Fitting an antibody to a Coat F domain protein

The target is a Coat F domain-containing protein from the Bacillaceae, or possibly one domain of it. The binder is an antibody Fv, made of VH and VL chains. All structures and binding outcomes here are computed predictions, not measurements.

Target sequence: MSDETKESLLIETVKTQHAILELLNSSLLETIKHQKSLPKDEQNQDLVHFSEQMRTVVARKPKLKNNYQKLNDQYGLSFND

Starting design: VH: EVQLQQSGAELVKPGASVKLSCTASGFTFTNDQFHWVKQRPEQGLEWIGRIWLDDGVTKYDPKFQGKATITADTSSNSAYLQLSSLTSEDTAVYYCSRDDDDSSFAYWGQGTLVTVSA VL: DIQMTQSPSSLSASLGGKVTITCKASQDVSLWLAWYQHKPGKGPRLLIHYADKLAPGIPSRFSGSGSGRDYSFSISNLEPEDIATYYCLQDYVSATFGGGTKLEIK

A model of the two together, with the target as the first chain:
């Protein structure tokens, strides 16, 4: 496999993974917001706790955002399509 | 403790150039970016651009392309903003800012007033 | 580039009250949205990052919410020191501030 073909596959893979992570993060946030909009005695606390824990894992990737910005600045690559 | 210290106020003539500085202290030096932000009197904040301190790569808002030049000096942990061909539209307070690991524009300098006057 | 529309441009409220400010992005900014307080003579102060996370040392009477293109920021139990101009910021790839909201407290 040529270096250009390998690089293209890697970029496409990274863009797809980025889109999946953004969707997952948004879904977890919406789950938490929905539960917290309910009266406290109607909230599913286990769901809130689980969603907050998973959101911490998904959302705590500021290093990836910085890497995406650097790749955009240096090479013109875009990951927000 | 993280501190961003900016150079002092400037009074300059139209058509001249000016170079502002921002020095960071208390930072661990790795892949950190500096930003420059403009605020005209009674106006909002405008992002000018950023520089990556480690290799000098920049990005500018298109509005400032050709007006602003951002440079850095890794050895002094400093960033610079040069403004060229000054006009009254360049009269503003200019801020430097840096990210932290979790948040954007987390630390800000005190601002540098540039006054362009005939 | 991404445009940020912040509303309202100014508002006035009573001590102890609550205010809400909104920002709308021209495209999805994926929760990379922050809120800042700016007082004359000082650099801006980070209040909220990643749409809804309080910055260190910021009281919980400040809050943020939203996703996609639409984001909100609220201050409850208003205090005199909350007199300031407030800005949203997106920084997904480039950075864009909202136009600002001047808050007065009567």
């Amino acid at each position: 496999m040529s270096d250009e073909t390998k690089e293209s596959l890697l970029i496409e893979t990274v863009k797809t993974q980025h889109a999946i992570l953004e969707l997952l993060n948004s879904s977890l946030l919406e789950t938490i917001k929905h539960q917290k909009s309910l009266p406290k005695d109607e909230q599913n606390q286990d769901l809130v706790h689980f969603s907050e824990q998973m959101r911490t894992v998904v959302a705590r990737k500021p290093k990836l955002k910085n890497n995406y910005q650097k790749l955009n600045d240096q090479y013109g690559l875009s990951f927000n399509d | 403790e993280v501190q961003l210290q900016q150079s002092g106020a400037e009074l300059v003539k139209p058509g001249a150039s000016v170079k502002l500085s921002c020095t960071a202290s208390g930072f661990t030096f790795t892949n950190d970016q500096f930003h420059w932000v403009k605020q005209r009197p009674e106006q909002g904040l405008e992002w000018i651009g950023r520089i990556w301190l480690d290799d000098g790569v920049t990005k500018y808002d298109p509005k400032f392309q050709g007006k602003a030049t951002i440079t850095a000096d890794t050895s002094s942990n400093s960033a610079y903003l040069q403004l060229s061909s000054l006009t009254s539209e360049d009269t503003a307070v200019y801020y430097c800012s840096r990210d932290d690991d979790d948040s954007s524009f987390a630390y800000w300098g005190q601002g540098t007033l540039v006054t362009v006057s005939a | 580039d991404i445009q940020m529309t912040q509303s309202p441009s100014s508002l006035s409220a009573s001590l102890g009250g609550k205010v809400t400010i909104t920002c709308k992005a021209s495209q999805d900014v994926s929760l990379w949205l922050a809120w800042y307080q700016h007082k004359p003579g000082k650099g801006p102060r980070l209040l909220i990052h990643y749409a809804d996370k309080l910055a260190p040392g910021i009281p919980s009477r400040f809050s943020g919410s939203g996703s996609g293109r639409d984001y909100s920021f609220s201050i409850s139990n208003l205090e005199p020191e909350d007199i300031a101009t407030y800005y949203c910021l997106q920084d997904y790839v480039s950075a864009t501030f909202g136009g600002g909201t001047k808050l007065e407290i009567k």

The site is largely helical, taking in H18 to L29, R55, and P62 to Q74, with loops around R60 and N80. Numbering runs sequentially along each chain, without an antibody scheme. Binder residues always carry VH or VL, and unlabelled residues are the target's. Each design is compared with the baseline, the best one so far.

The first design combines VH R50W, VL S30L and VL D52E. VH R50 lies against Q69 and forms a salt bridge with D73, VL S30 hydrogen-bonds to E22, and VL D52 has no steady contact. The predicted grip loosens sharply. No reliable pose emerges, so any explanation is tentative, but tryptophan cannot replace arginine's charge pairing with D73. The baseline stays.

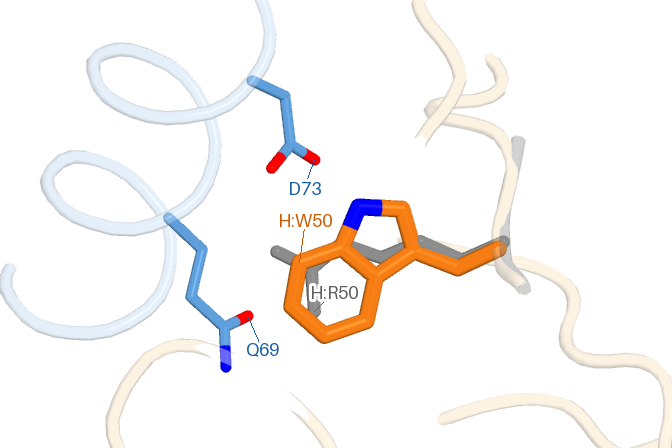
VH R50W near Q69 and D73, overlaid on the earlier pose, with the old side chain gray, the new one orange and target residues blue. In every panel, a dashed line is a polar contact in that particular model; only those that persist from model to model count as bonds in the text.

Next come VH D102G and VL S30I, replacing an aspartate that grazes P62 and the serine bonded to E22. Relative to the baseline, the pair strengthens the modelled association, and both changes carry forward. The glycine only brushes P62 and K65, the isoleucine brushes R55 and A59, and VL Y50 now rests on K65. These light contacts do little to explain the gain, though the serine's hydrogen bond appears dispensable.

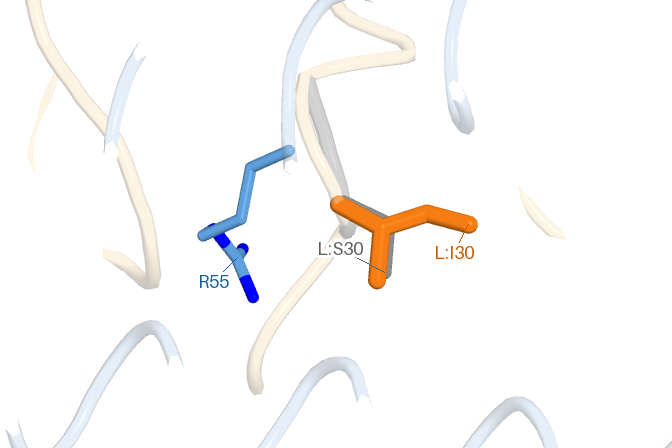
VL S30I near R55, with the old binder overlaid on the new pose.

VL I30Y, VL L31F and VL V93L follow. The isoleucine is barely engaged, the leucine sits against R55 and A59, and the valine touches N72. There is reason to expect stronger binding, and this becomes the baseline. VL Y30 packs against H18, E22 and N80, VL F31 against N25 and L29, and VL L93 against Y68 as well as N72. VL D52 gains a salt bridge to R55 and VH K59 a hydrogen bond to N72, while a few other contacts lapse. The larger side chains probably bury more surface, though their shares cannot be separated.

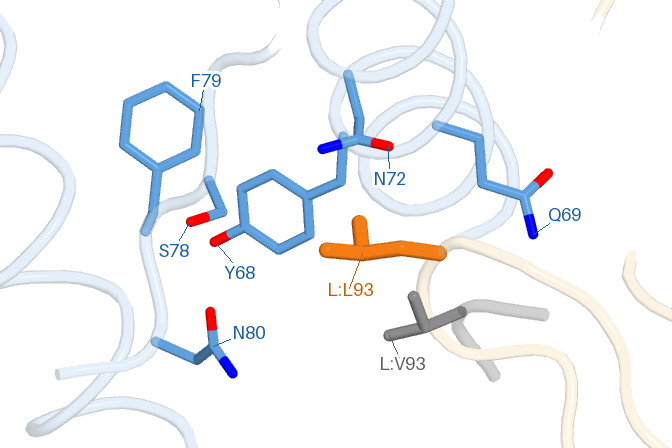
VL V93L among Y68, N72, S78 and N80.

The next design makes VH D101E, VL D52E and VL K53I, where the old residues respectively touch P62, pair with R55 and graze T56. Predicted binding goes up, and all three are kept. VH E101 has no steady contact, VL E52 retains the salt bridge, and VL I53 and VL W32 both settle against R60. Removing a lysine near two target arginines may ease repulsion, while isoleucine suits the hydrocarbon stretch of R60.

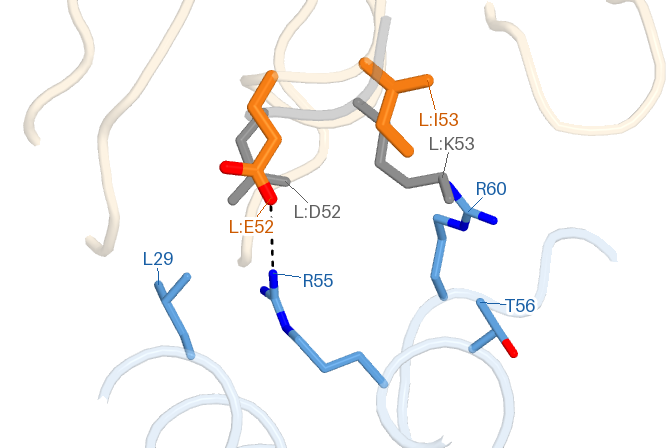
VL K53I and VL D52E beside R55, T56 and R60.

VH W52A, VL W32E and VL L93S replace three hydrophobic residues. VH W52 covers N66, Q69 and K70 and hydrogen-bonds to D73, VL W32 covers R60, K61 and K65, and VL L93 meets Y68, N72 and S78. The variant is predicted to lose much of its affinity and is dropped. The pose shifts, the alanine hardly reaches the target, and the serine has no steady partner. VL E32 forms salt bridges with R60 and K65, but these apparently cannot repay so much lost packing.

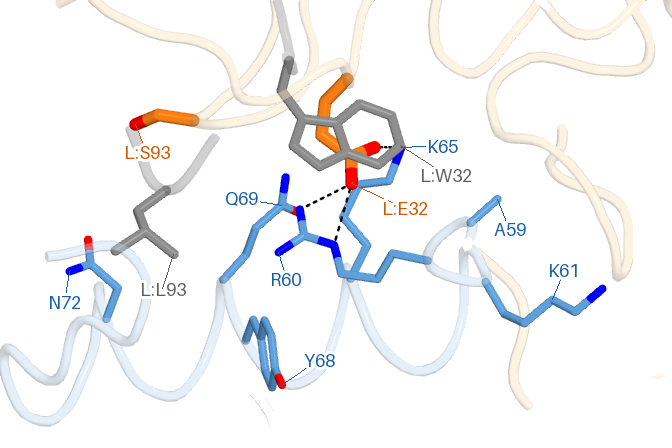
VL W32E and VL L93S with R60, K65, Y68 and N72.

From the same baseline, VL F31M and VL L93N alter the ring on N25 and L29 and the leucine beside Y68. The computed grip becomes far looser, with no dependable pose to inspect. Flexible methionine may fill the ring's place poorly, and polar asparagine may be ill suited to lying against Y68. Neither is kept.

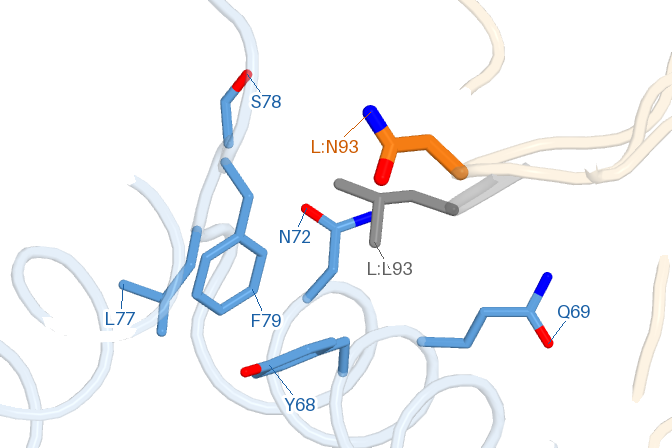
VL L93N near Y68, N72 and S78.

Another design brings VH S104K, VL F31Y and VL W32Y. The serine hydrogen-bonds to K65, while the two rings cover N25 and L29, and R60, K61 and K65. Together the changes greatly weaken the predicted association and are discarded. VH K104 hydrogen-bonds to N66 and Q69, and VL Y31 to N25, but the changed rings no longer reach L29, R60 or K61. That lost coverage may outweigh the new bonds, and the lysine also places a positive charge against K65.

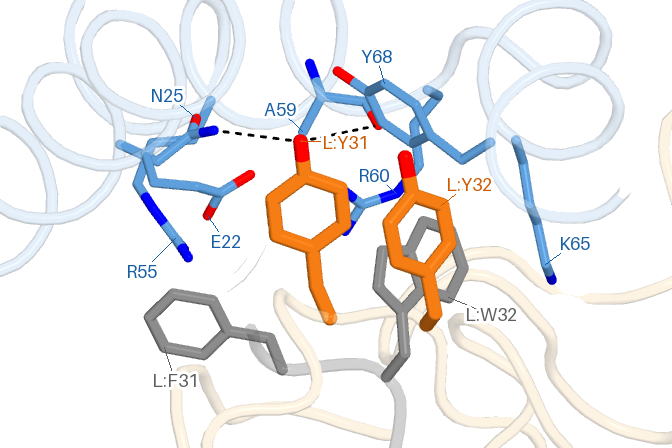
VL F31Y and VL W32Y with N25, R60 and K65.

VL Y30I, VL F31G and VL L93V shrink the residues facing H18, E22 and N80, facing N25 and L29, and facing Y68, N72 and S78. Binding is expected to be much weaker, so the baseline holds. In a shifted pose, the isoleucine only skims the surface, the glycine has no steady contact, and the valine keeps just N72. VL W32 also leaves R60, suggesting that these bulky residues help seat their neighbours.

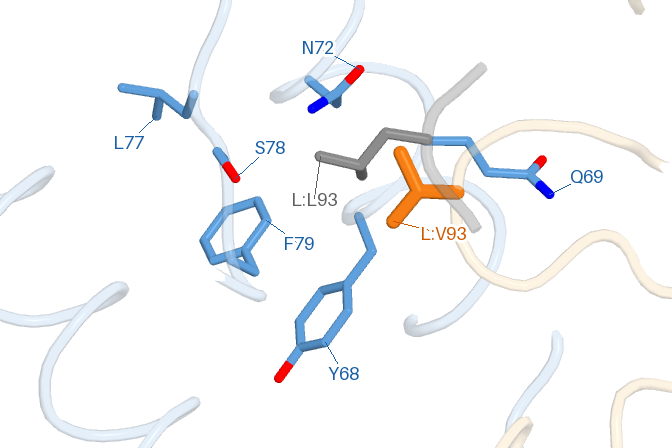
VL L93V near Y68, N72 and S78.

Then come VH V57A, VL Y92V and VL L93H. The valine rests on D73 and Q74, the tyrosine hydrogen-bonds to H18 and packs against it and Y68, and the leucine also touches Y68. Modelled binding falls steeply, and the changes are set aside. VH A57 and VL V92 make only glancing contact. VL H93 packs against N72, S78 and F79 and bonds to the F79 backbone, but neither VL position now covers Y68, a plausible cost.

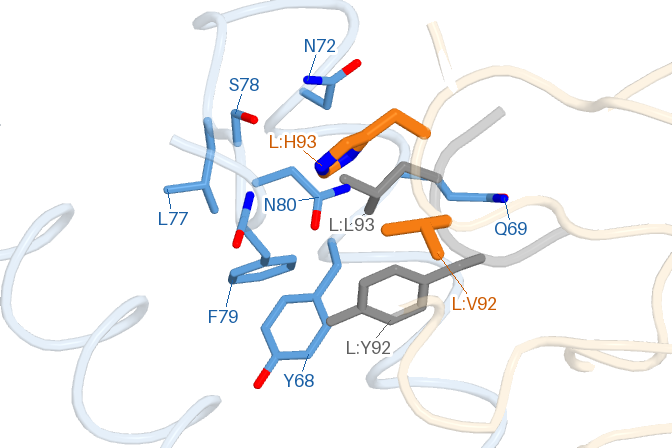
VL L93H and VL Y92V with Y68, N72, S78 and F79.

VL D91K and VL Y92E change an aspartate paired with K65 and the tyrosine on H18 and Y68. This variant is predicted to give up a great deal of affinity and goes no further. The salt bridge disappears, and although VL E92 hydrogen-bonds to N80 and, through a backbone bond, to K65, both it and VL Y30 lose H18. Reversing the charge beside K65 and removing the ring could each hurt.

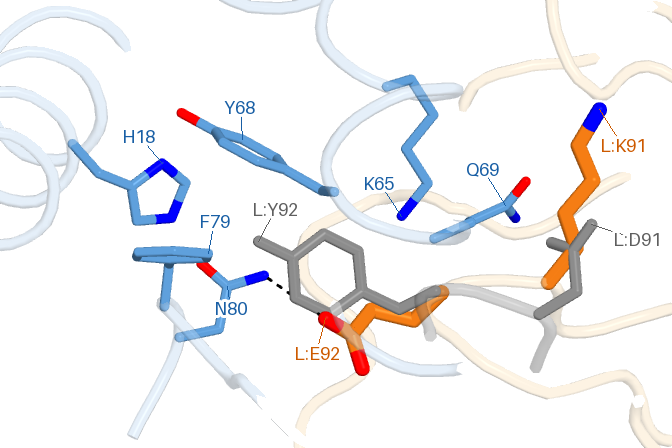
VL Y92E and VL D91K with H18, K65, Q69 and N80.

VL D28E and VL Y92G pair a change at a residue lacking steady contact with one at that same tyrosine. The predicted grip slackens greatly, no trustworthy pose appears, and the baseline remains. Glycine is the likelier cause, since it removes the side chain that meets H18 and Y68 and can make a loop floppier.

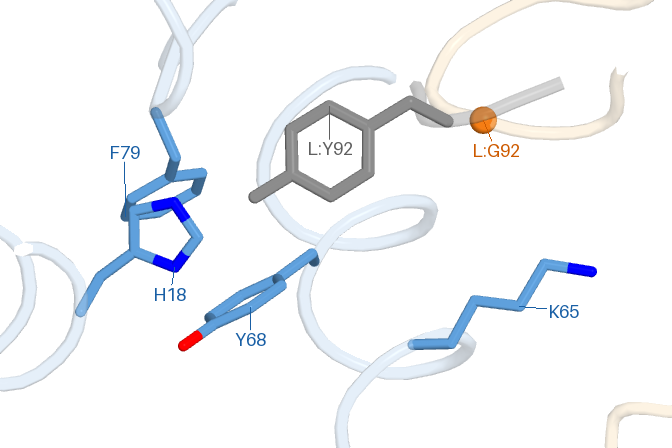
VL Y92G near H18 and Y68.

The next combination is VL Y30I, VL W32F and VL L93V, at the positions covering the H18, R60 and Y68 patches. Against the baseline, the modelled association is much weaker, and none is retained. The isoleucine still touches H18 and E22 but loses N80, the phenylalanine keeps only K65, and the valine only N72. All remain hydrophobic, so reach and shape appear to matter too.

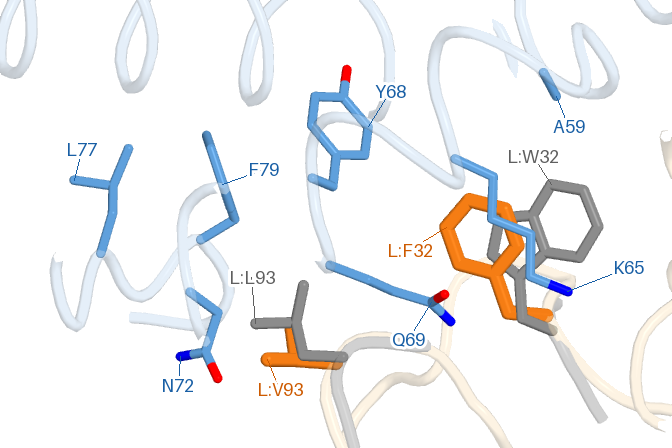
VL L93V and VL W32F with K65, Y68 and N72.

VL Y30I also appears with VL D91F and VL L93I, replacing the ring on H18, E22 and N80, the partner of K65, and the leucine on Y68. Far weaker binding is expected, leaving the baseline unchanged. VL I93 still reaches Y68, but VL F91 can only pack against K65, which pairs with VH D99 instead. Contacts with L29 and R60 lapse, and VL D28 comes close to the like-charged E22. The cost is probably spread across this rearrangement.

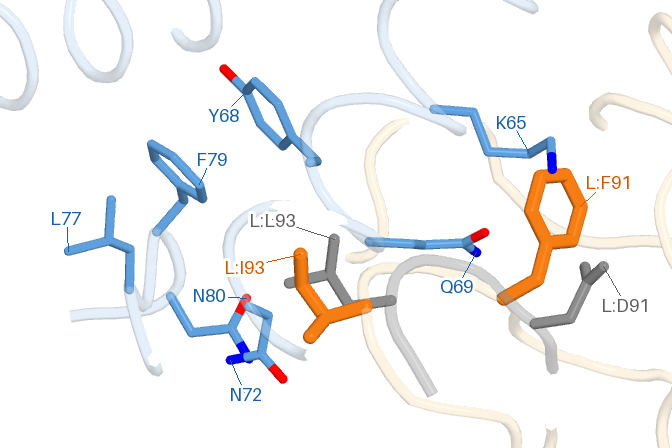
VL L93I and VL D91F with K65, Y68 and N72.

VH D54S and VH D99P remove two aspartates, the first paired with K70 and the second without steady contact. Computed binding rises, giving a new baseline. Neither new residue contacts the target steadily, though VH N31 gains a hydrogen bond to N66 and VH D55 still pairs with K70. The contacts leave the gain largely unexplained. Proline may stiffen its loop, and one acidic partner may be enough for K70.

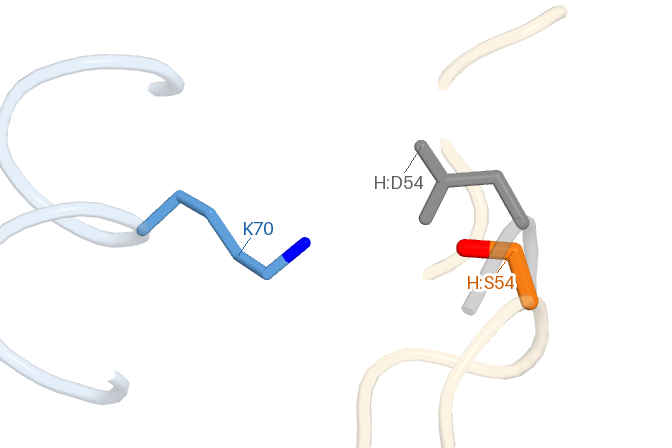
VH D54S beside K70.

VL F31I and VL Y92N replace the ring on N25 and L29 and the tyrosine that now meets H18 and N80. The variant is predicted to lose affinity heavily and is not kept. The isoleucine touches A59 instead, and the asparagine retains only a backbone hydrogen bond to Q69. VL Y30 loses H18 and VL W32 loses R60, again suggesting that the rings support one another.

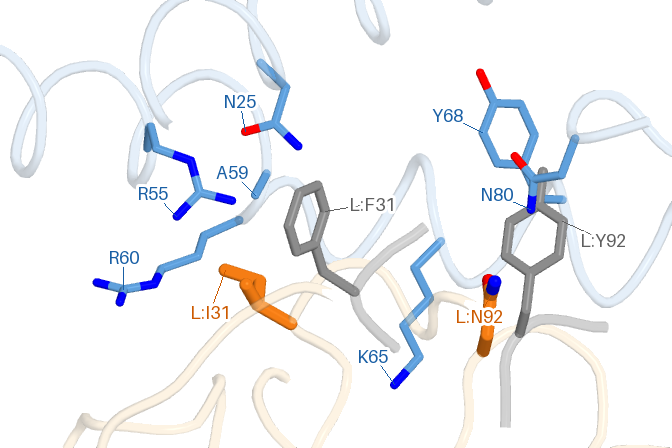
VL Y92N and VL F31I with N25, A59 and N80.

The best design is therefore the one that adds VH D54S and VH D99P. It also carries VH D101E and VH D102G, plus VL S30Y, VL L31F, VL D52E, VL K53I and VL V93L. Its predicted binding is far better than the start's, and its interface is modelled with confidence.

Final design: VH: EVQLQQSGAELVKPGASVKLSCTASGFTFTNDQFHWVKQRPEQGLEWIGRIWLSDGVTKYDPKFQGKATITADTSSNSAYLQLSSLTSEDTAVYYCSRPDEGSSFAYWGQGTLVTVSA VL: DIQMTQSPSSLSASLGGKVTITCKASQDVYFWLAWYQHKPGKGPRLLIHYAEILAPGIPSRFSGSGSGRDYSFSISNLEPEDIATYYCLQDYLSATFGGGTKLEIK

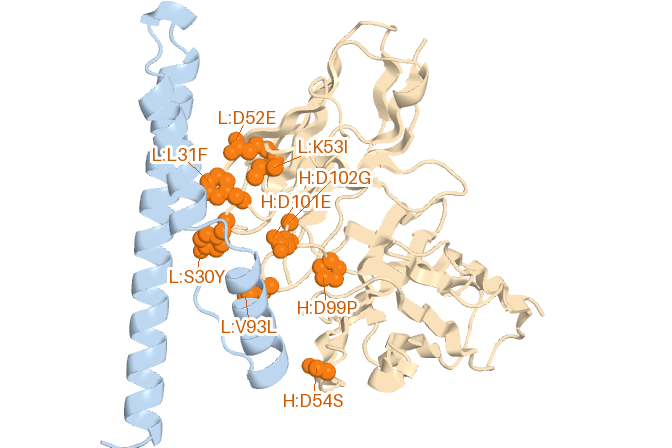
The whole final complex, with the target pale blue, the binder pale orange and side chains that differ from the start as orange spheres.

Because changes always come in groups, the lessons for individual positions are inferences. The predictions favor broad aromatic coverage from VL Y30 and VL Y92 around H18 and N80, VL F31 on N25 and L29, VL W32 across R60, K61 and K65, and VH W52 along N66, Q69 and K70. They also favor leucine at VL 93 against Y68 and N72, and a hydrophobic side chain such as VL I53 against R60.

Around that packing, the favored design matches charges, with VL D91 to K65, VL E52 to R55, VH D55 to K70 and VH R50 to D73. Not every salt bridge seems necessary, as VH D54S suggests. The predictions argue against shrinking the rings, replacing the leucine even with a similar residue, removing the charged partners of K65 or D73, and trading broad packing for a few new polar bonds.